# Substitutions in a nanobody against a Thalassobaculum carrier domain

A helical tyrosine, a few positions along from a pair of arginines, was the most distinctive residue of the site on this target, a carrier domain-containing protein from Thalassobaculum. It lay in a mixed surface of charged, polar and hydrophobic side chains. The binder was a nanobody of 119 residues.

Target sequence: MSAERFETVCAVVAETLDVDRAEIDADTCSATLPLWDSLAHLMIINAVEKRFDIVLPRRDAYTVRNVGELAGLVDRQLATGA

Starting nanobody: QVQLAETGGGLVQPGGARTLSCAASESILNFVLMGWYRQAPGKPRELVAEIDYLGTTYYGDSLKGRFTISRDNAANTVNLQMNNLAPEDTALYYCNALQLIGAIAYDYWGQGTQVTVSS

Here is the predicted structure of the unmutated complex.
């Protein structure tokens, strides 16, 4: 996965949550950032899909546990020609 | 405890059509995702179709075009329209619902309804 793609995912997450980019890394999740609740999770998925112009597999999107997993899912979806 | 109930299974002739329905013990609006899976004897369970809270659908690769998932909010059901059925569609069809609470996913499954396609 390119550093540019990972940075873009982190930026989208930070923007969606309205937090400093510095608070976001691969391990960021609802346990480490309580602002990431159920509604925020849905907003993050929508924002990522719009930013990359993709549709993620729905179950995988809703079950990711942190930013690193989300970025991996995005990378895999882009590789399969979404 | 969330309970899911499948209906609409049974025997159908090749080329036929059938609609499966999944009713939930609470509002289907409480689930971020609902879907249908199937399992034929000797094969792994596979995704048939899923629909999320926005109406976004996703289909199993081999099933796209013959099957349609839809949500009926008035009936509180998620439905699977199956067209042009063939013997390879014979399987136990399961309803699945996913609930997101505090960004944690909780998974619910029905008991399944058998669809049998015979000559």
């Amino acid at each position: 996965m390119s550093a540019e793609r990972f940075e873009t995912v982190c930026a989208v997450v930070a923007e969606t949550l309205d937090v400093d980019r510095a608070e976001i890394d691969a391990d960021t999740c609802s346990a480490t950032l309580p602002l990431w609740d159920s509604l925020a999770h849905l907003m993050i998925i929508n924002a990522v899909e719009k930013r990359f112009d993709i549709v993620l597999p729905r179950r995988d999107a809703y079950t990711v546990r942190n930013v690193g997993e989300l970025a991996g899912l995005v990378d895999r979806q882009l590789a399969t020609g979404a | 405890q969330v309970q899911l109930a499948e209906t609409g299974g049974g025997l159908v002739q090749p080329g036929g059509a059938r609609t499966l329905s999944c009713a939930a013990s609470e509002s289907i609006l409480n689930f971020v995702l609902m879907g249908w899976y199937r399992q034929a004897p000797g094969k792994p369970r596979e995704l048939v179709a899923e629909i999320d809270y926005l109406g976004t659908t996703y289909y199993g690769d081999s099933l796209k075009g013959r099957f349609t998932i839809s949500r009926d909010n008035a009936a509180n059901t998620v439905n699977l329209q199956m067209n042009n059925l063939a013997p390879e569609d014979t399987a136990l069809y399961y309803c699945n619902a996913l609930q997101l609470i505090g960004a944690i996913a909780y998974d619910y499954w029905g008991q399944g309804t058998q669809v049998t396609v015979s000559s």

All structures and binding changes here were computed from predicted interfaces, and none was measured. Residues are numbered sequentially along each chain, without an antibody numbering scheme.

In the starting model, the nanobody's CDR1 and CDR2 loops met the target's Tyr62 and Arg58, while CDR3 ran from target Arg59 to Ser38, His41 and Leu42. Each mutant was made from, and compared with, the parent, meaning the leading design at that point.

## Tyr53→Arg

Binder Tyr53, in CDR2, rested against target Leu42. With arginine in its place, predicted binding was much weaker.

The model could not place the mutant reliably, so its contacts were unknown. A flexible, charged side chain was probably a poor replacement for a ring that covered a leucine.

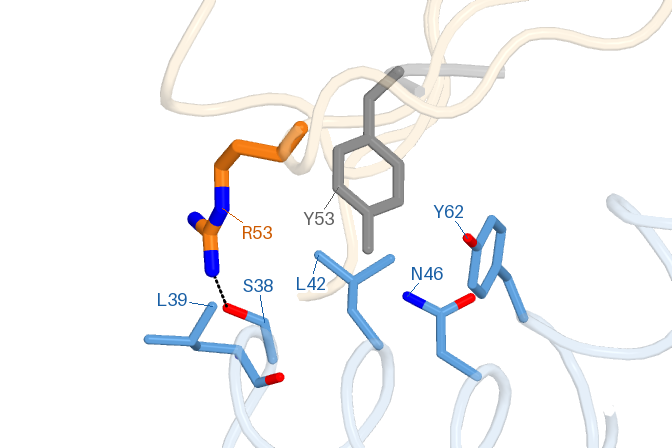
Tyr53→Arg near target Leu42, Asn46 and Tyr62, with the old side chain gray, the new one orange and target residues blue. Throughout, dashed lines are the polar contacts of just the one model drawn; some don't hold up in repeat predictions, and the text doesn't count them.

## Tyr53→Leu

The same tyrosine next gave way to leucine, exchanging the ring on target Leu42 for a branched hydrocarbon. Predicted binding was essentially unchanged, and the parent was retained.

Leu53 still touched Leu42, although binder Leu100 lost that contact and binder Gly102 and Ala103 lost their backbone hydrogen bonds to target Ser38. Position 53 seemed to need a hydrophobic surface more than an aromatic ring as such.

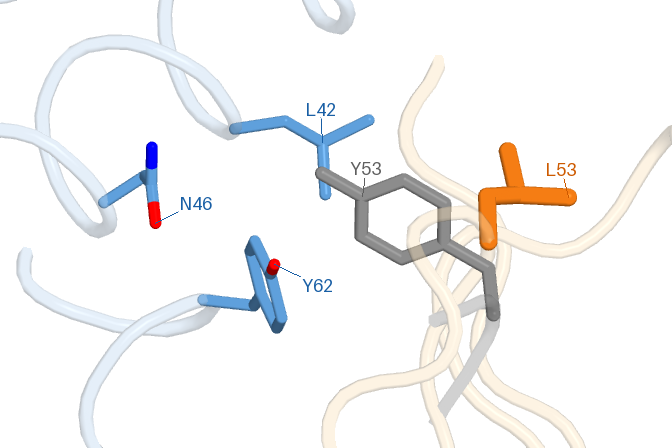
Tyr53→Leu beside target Leu42, Asn46 and Tyr62.

## Asp52→Arg/Leu100→Ile

Asp52 in CDR2 formed a salt bridge with target Arg58 and a hydrogen bond with Tyr62. Leu100 in CDR3 lay against target Ser38, His41 and Leu42, hydrogen bonding to Ser38 through its backbone. The double mutant was predicted to bind far worse.

No dependable pose emerged. Placing a positive charge opposite Arg58 was the likelier cause, but isoleucine branches closer to the backbone than leucine and could also have disturbed the fit.

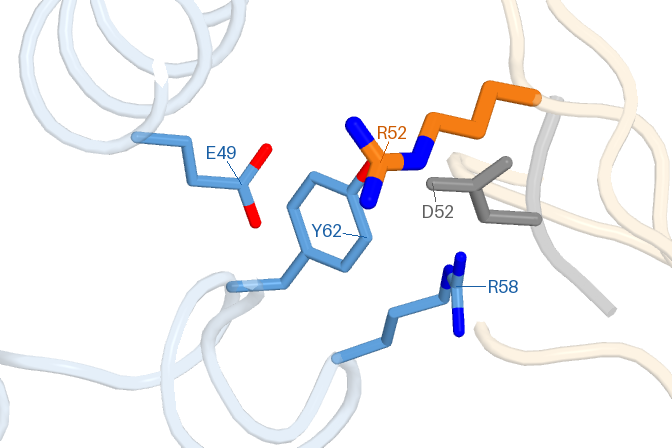
Asp52→Arg with target Glu49, Arg58 and Tyr62.

## Asp52→Gly/Asp107→Glu

This mutant removed the side chain that linked binder position 52 to target Arg58 and Tyr62, and lengthened CDR3 Asp107, the salt-bridge partner of target Arg59. The modelled interface deteriorated.

Gly52 made no lasting contact, and binder Glu50 no longer leaned on Arg58. Glu107 preserved the bridge to Arg59, which also gained a hydrogen bond from binder Tyr37. The loss therefore probably arose at position 52, though the substitutions were not separated.

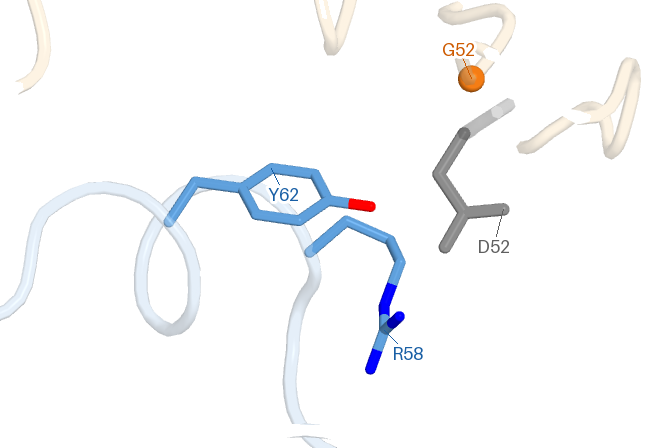
Asp52→Gly next to target Arg58 and Tyr62.

## Thr56→Lys/Gly102→Asp

Thr56 in CDR2 touched target Arg58, and Gly102 in CDR3 made a backbone hydrogen bond to target Ser38. Predicted binding was stronger, and this mutant became the parent.

The contacts did not explain the gain. Lys56 found no stable partner, Asp102 simply kept the backbone bond, and binder Asp52 lost its hydrogen bond to target Tyr62. Replacing glycine may have stiffened CDR3, but neither substitution could be credited alone.

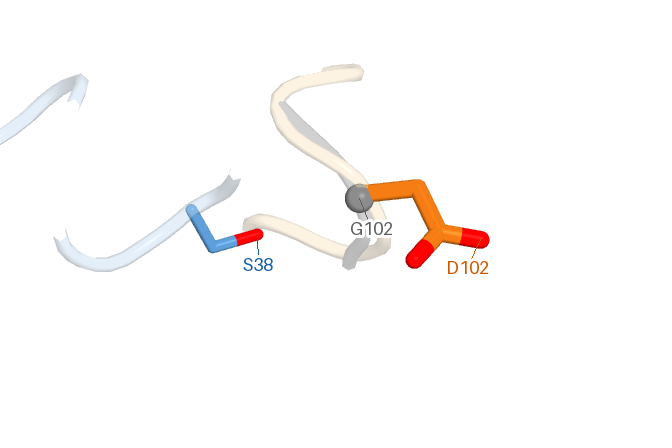
Gly102→Asp beside target Ser38.

## Asp102→Glu/Ala103→Val

Both CDR3 residues bonded to target Ser38 through their backbones, and Ala103 also sat against target Trp36 and Asp37. Enlarging the two reduced predicted binding.

The backbone bonds survived, and Val103 now touched Ser30, Asp37 and Ser38 but not Trp36. Binder Val32 and Leu100 came off target Leu42, and binder Ala105 off Thr63. The extra bulk may have shifted the loop, at a cost not repaid by new polar links from binder Glu50 and Asp52 to the target's arginine pair.

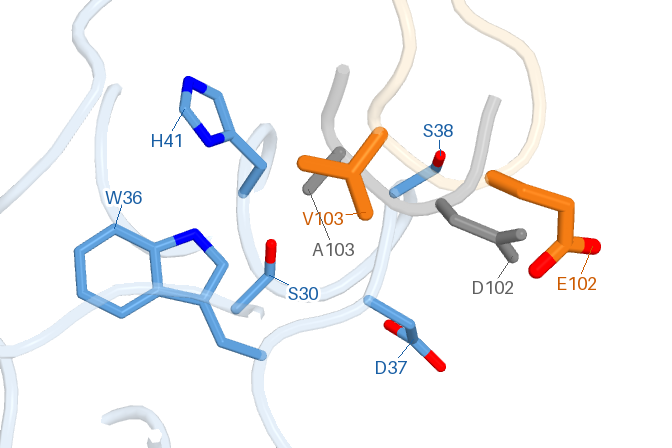
Asp102→Glu/Ala103→Val among target Ser30, Trp36, Asp37, Ser38 and His41.

## Leu33→Asn

Leu33 in CDR1 contacted target Arg58, Arg59 and Tyr62. The modelled interface improved with asparagine, and the substitution was carried forward.

Asn33 stayed against Arg58 and Tyr62 but left Arg59. Binder Glu50 gained hydrogen bonds to the backbone of both arginines, and binder Asp52 settled against Arg58, while the Val32 contact with target Leu42 and the Asn96 hydrogen bond to Arg59 disappeared. A compact polar residue plausibly suited these charged surroundings and let the neighboring acids approach more closely.

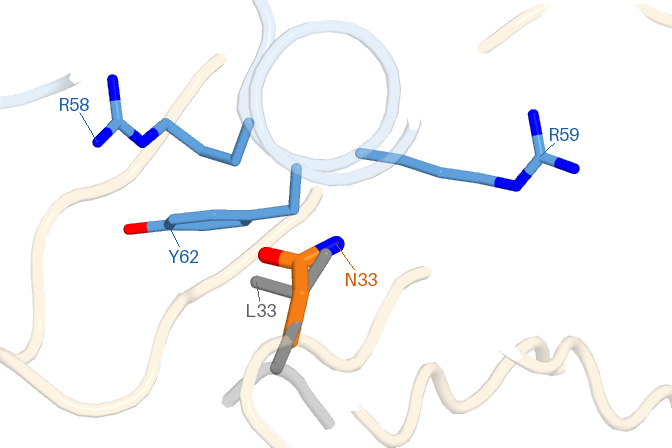
Leu33→Asn facing target Arg58, Arg59 and Tyr62.

## Leu98→Tyr/Ala105→Val

In CDR3, Leu98 nestled among target Arg59, Tyr62 and Thr63, and Ala105 also touched Thr63. Predicted binding fell sharply when both were enlarged.

The mutant's position on the target was too uncertain to interpret. Crowding around Thr63 was a reasonable guess, with either substitution a possible cause.

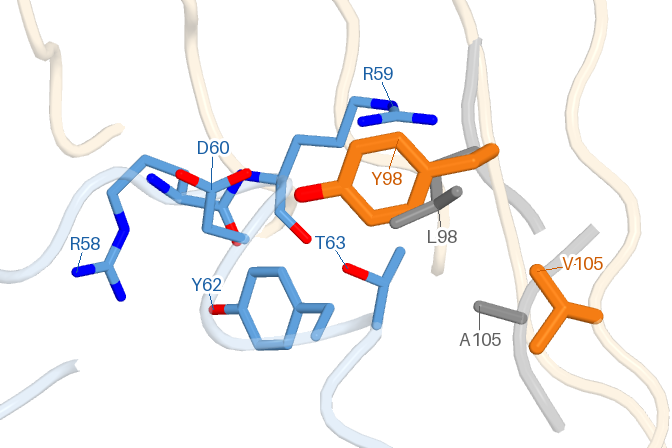
Leu98→Tyr/Ala105→Val laid onto the parent's pose, near target Arg59, Tyr62 and Thr63.

## Asp52→Asn

In the current parent, binder Asp52 lay against target Arg58 and Tyr62, with a salt bridge to the first and a hydrogen bond to the second. Its neutral counterpart, asparagine, was predicted to bind much worse.

Asn52 kept its interactions with Tyr62 but lost Arg58, and binder Tyr53 slipped off Tyr62. Because the two side chains are so similar in shape, this pointed to the negative charge as the important feature. That agreed with the arginine and glycine mutants, although it did not explain why the glycine mutant had suffered less.

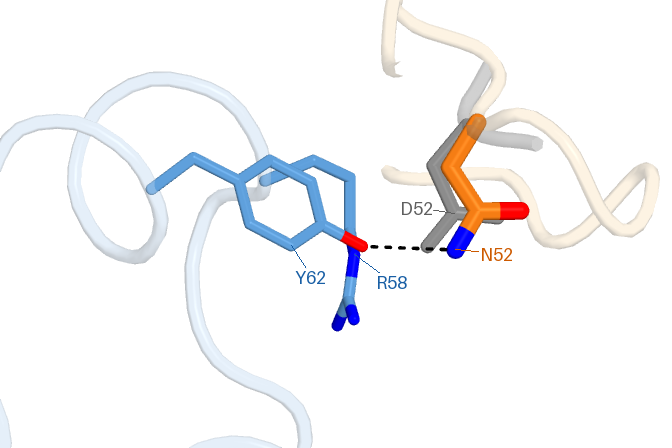
Asp52→Asn with target Arg58 and Tyr62.

## Lys56→Thr/Gln99→Arg

Binder Lys56 had by now formed a salt bridge with target Glu49, but it also lay against the like-charged Arg58. Gln99 in CDR3 had no persistent target contact. Restoring threonine and introducing arginine improved predicted binding, and both passed into the new parent.

Thr56 touched Arg58, while Arg99 made no lasting contact. Relief of repulsion may have outweighed the lost salt bridge, though an indirect effect of Arg99 could not be excluded.

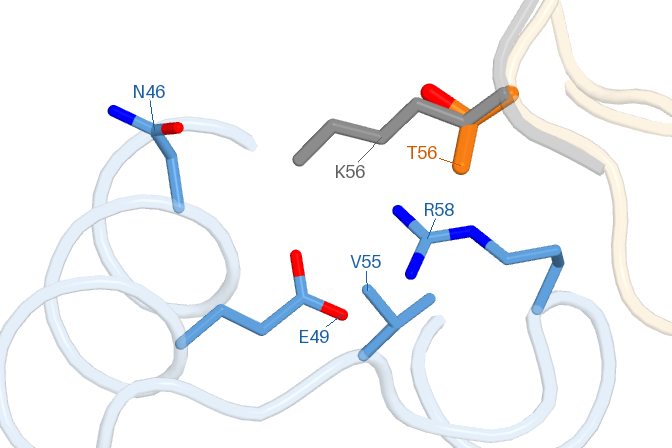
Lys56→Thr near target Glu49, Val55 and Arg58.

## Leu100→Arg/Ile101→Leu

Binder Leu100 covered target Ser38, His41 and Leu42, whereas its neighbor Ile101 only grazed Ser38. The modelled interface deteriorated severely.

Arg100 retained His41 but otherwise reached toward the backbone of target Tyr62 and Val64, forming hydrogen bonds there. Leu101 made no regular contact. The binder also lost Tyr53 against Tyr62, Ala103 against Trp36 and the backbone bond from Asp102 to Ser38. The new hydrogen bonds apparently could not replace a leucine's fit, although the change at 101 may have contributed.

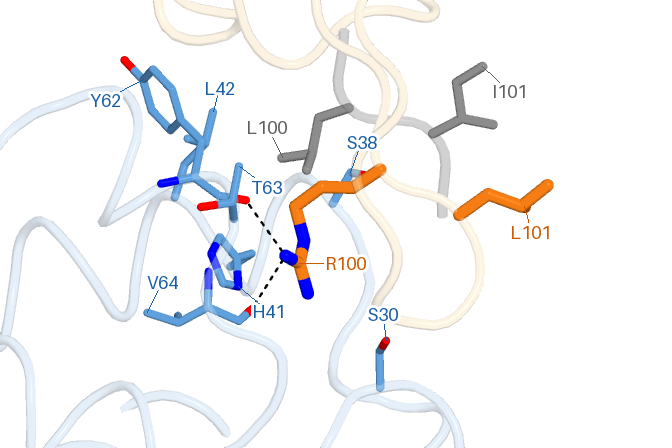
Leu100→Arg/Ile101→Leu with target Ser38, His41, Leu42, Tyr62 and Val64.

## Ile101→Val

Binder Ile101, in only marginal contact with target Ser38, was shortened by one carbon. Predicted binding stayed about level, and the parent kept isoleucine.

Val101 brushed Ser38 in the same way, suggesting that the missing carbon had done little at the interface.

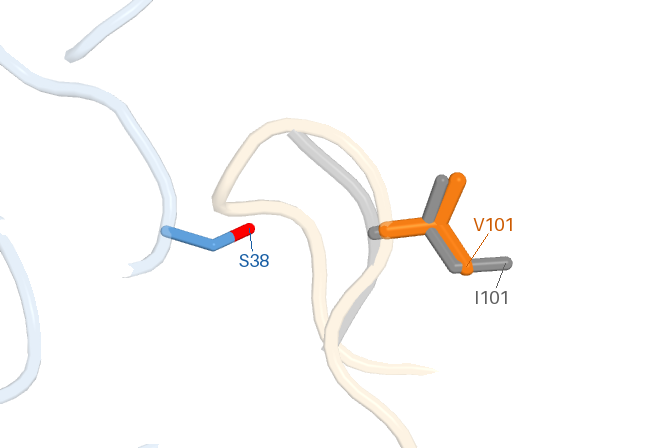
Ile101→Val beside target Ser38.

## Glu50→Leu/Tyr58→Ile

These CDR2 residues shared one stretch of the target. Binder Glu50 touched Arg58 and hydrogen bonded to the backbone of Arg58 and Arg59. Binder Tyr58 lay along target Val55, Leu56, Pro57 and Arg58, and touched and hydrogen bonded to Gln77. With both made aliphatic, predicted binding was far weaker.

The model reached no trustworthy arrangement. Neither replacement side chain can hydrogen bond, and isoleucine lacks the ring's broad face, so either could have been responsible.

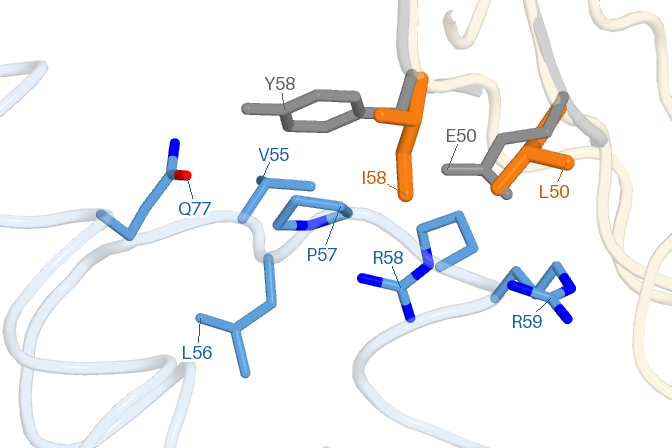
Glu50→Leu/Tyr58→Ile laid onto the parent's pose, along target Val55 to Arg59 and Gln77.

## Tyr53→Asp/Thr56→Phe

Binder Tyr53 spanned target Leu42 and Tyr62, and binder Thr56 rested on Arg58. This mutant was predicted to bind considerably worse.

Asp53 held no consistent contact, and Phe56 only skimmed Arg58. Binder Leu100 lost His41 and Leu42, and binder Ala103 lost Trp36. The phenylalanine's share was unknown, but the result fitted the earlier pattern at position 53, where leucine was tolerated and a charged residue was not.

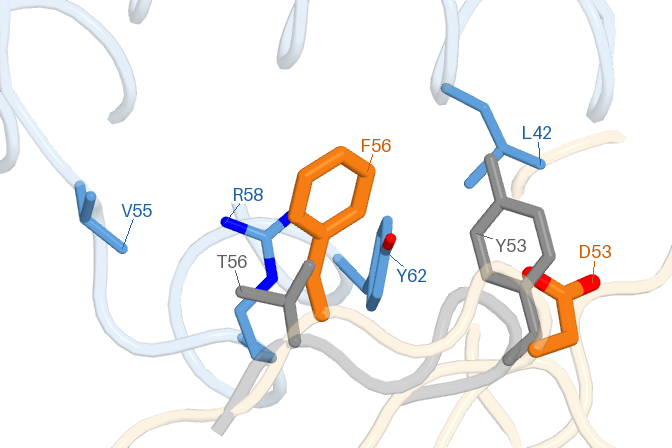
Tyr53→Asp/Thr56→Phe near target Leu42, Val55, Arg58 and Tyr62.

## Glu50→Asp/Leu98→Tyr

This pair shortened the binder acid that reached the backbone of target Arg58 and Arg59, and put a ring in place of the leucine against Arg59, Tyr62 and Thr63. Predicted binding was greatly reduced.

The pose was unresolved. Aspartate may have been too short to reach the backbone, but Tyr98 had already appeared in a mutant that fared similarly, so the effect of Asp50 remained open.

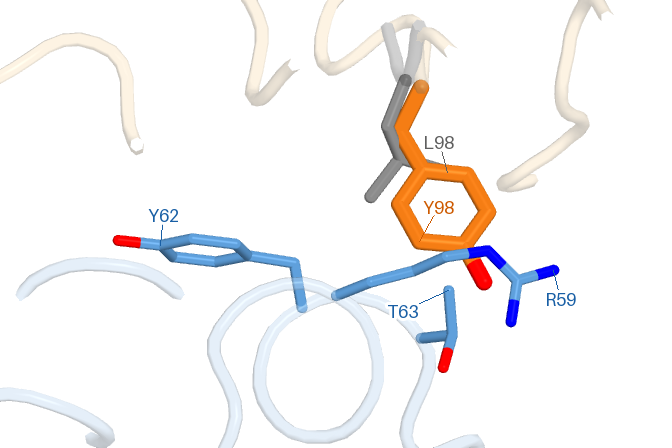
Leu98→Tyr laid onto the parent's pose, with target Arg59, Tyr62 and Thr63.

## Leu98→Phe

Binder Leu98, still seated against target Arg59, Tyr62 and Thr63, was changed alone to phenylalanine. The mutant was predicted to bind far worse.

Again the model could not settle on a pose. With no hydroxyl or second substitution involved, the ring itself seemed too large or too rigid for this space, which could also account for both Tyr98 mutants.

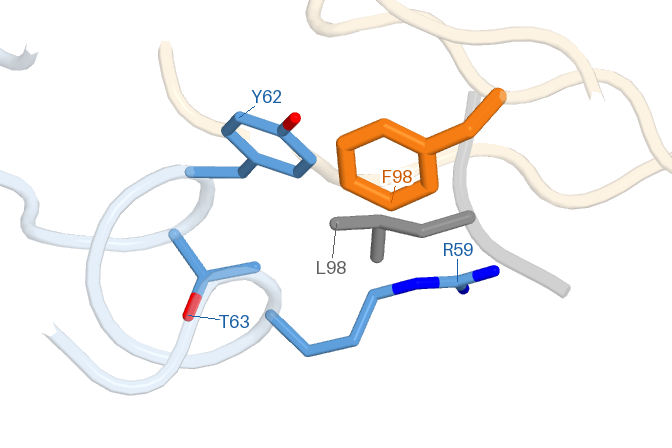
Leu98→Phe against target Arg59, Tyr62 and Thr63.

## The resulting design

The best design overall was the parent established by Lys56→Thr/Gln99→Arg. It differed from the start by Leu33→Asn/Gln99→Arg/Gly102→Asp, with position 56 back at threonine. Its interface was modelled with confidence, and its predicted binding was far stronger than that of the starting nanobody.

Final nanobody: QVQLAETGGGLVQPGGARTLSCAASESILNFVNMGWYRQAPGKPRELVAEIDYLGTTYYGDSLKGRFTISRDNAANTVNLQMNNLAPEDTALYYCNALRLIDAIAYDYWGQGTQVTVSS

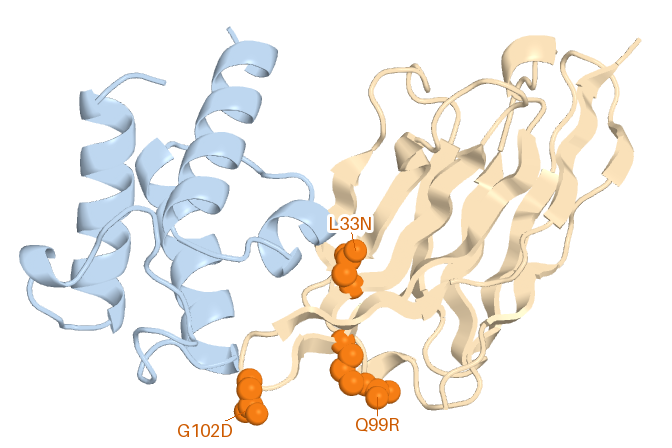
The whole final complex, with the target pale blue, the binder pale orange and the side chains that differ from the start as orange spheres.

## What the predictions favored

Around target Arg58 and Arg59, the predictions favored acidic and compact polar binder residues: Asp52 for the salt bridge to Arg58, an acid at 107 for Arg59, and asparagine over leucine at 33. Binder Glu50 held the backbone of both arginines and binder Tyr58 covered the adjoining loop, though both were changed only in double mutants.

The less polar surface favored hydrophobic side chains of fitting size. These were tyrosine or leucine at binder position 53 over target Leu42, Leu98 against Tyr62 and Thr63, and Leu100 against His41 and Leu42. Binder Asp102 and Ala103 held target Ser38 through their backbones. Asp102 and Arg99 each arrived with another substitution, so their individual value was unproven.

The changes to avoid, according to the model, were loss of the negative charge at 52, a charged residue at 53 and an aromatic ring at 98. Paired substitutions also argued, less firmly, against arginine at 100, added bulk at 102 and 103, and a positive charge at 56 beside target Arg58.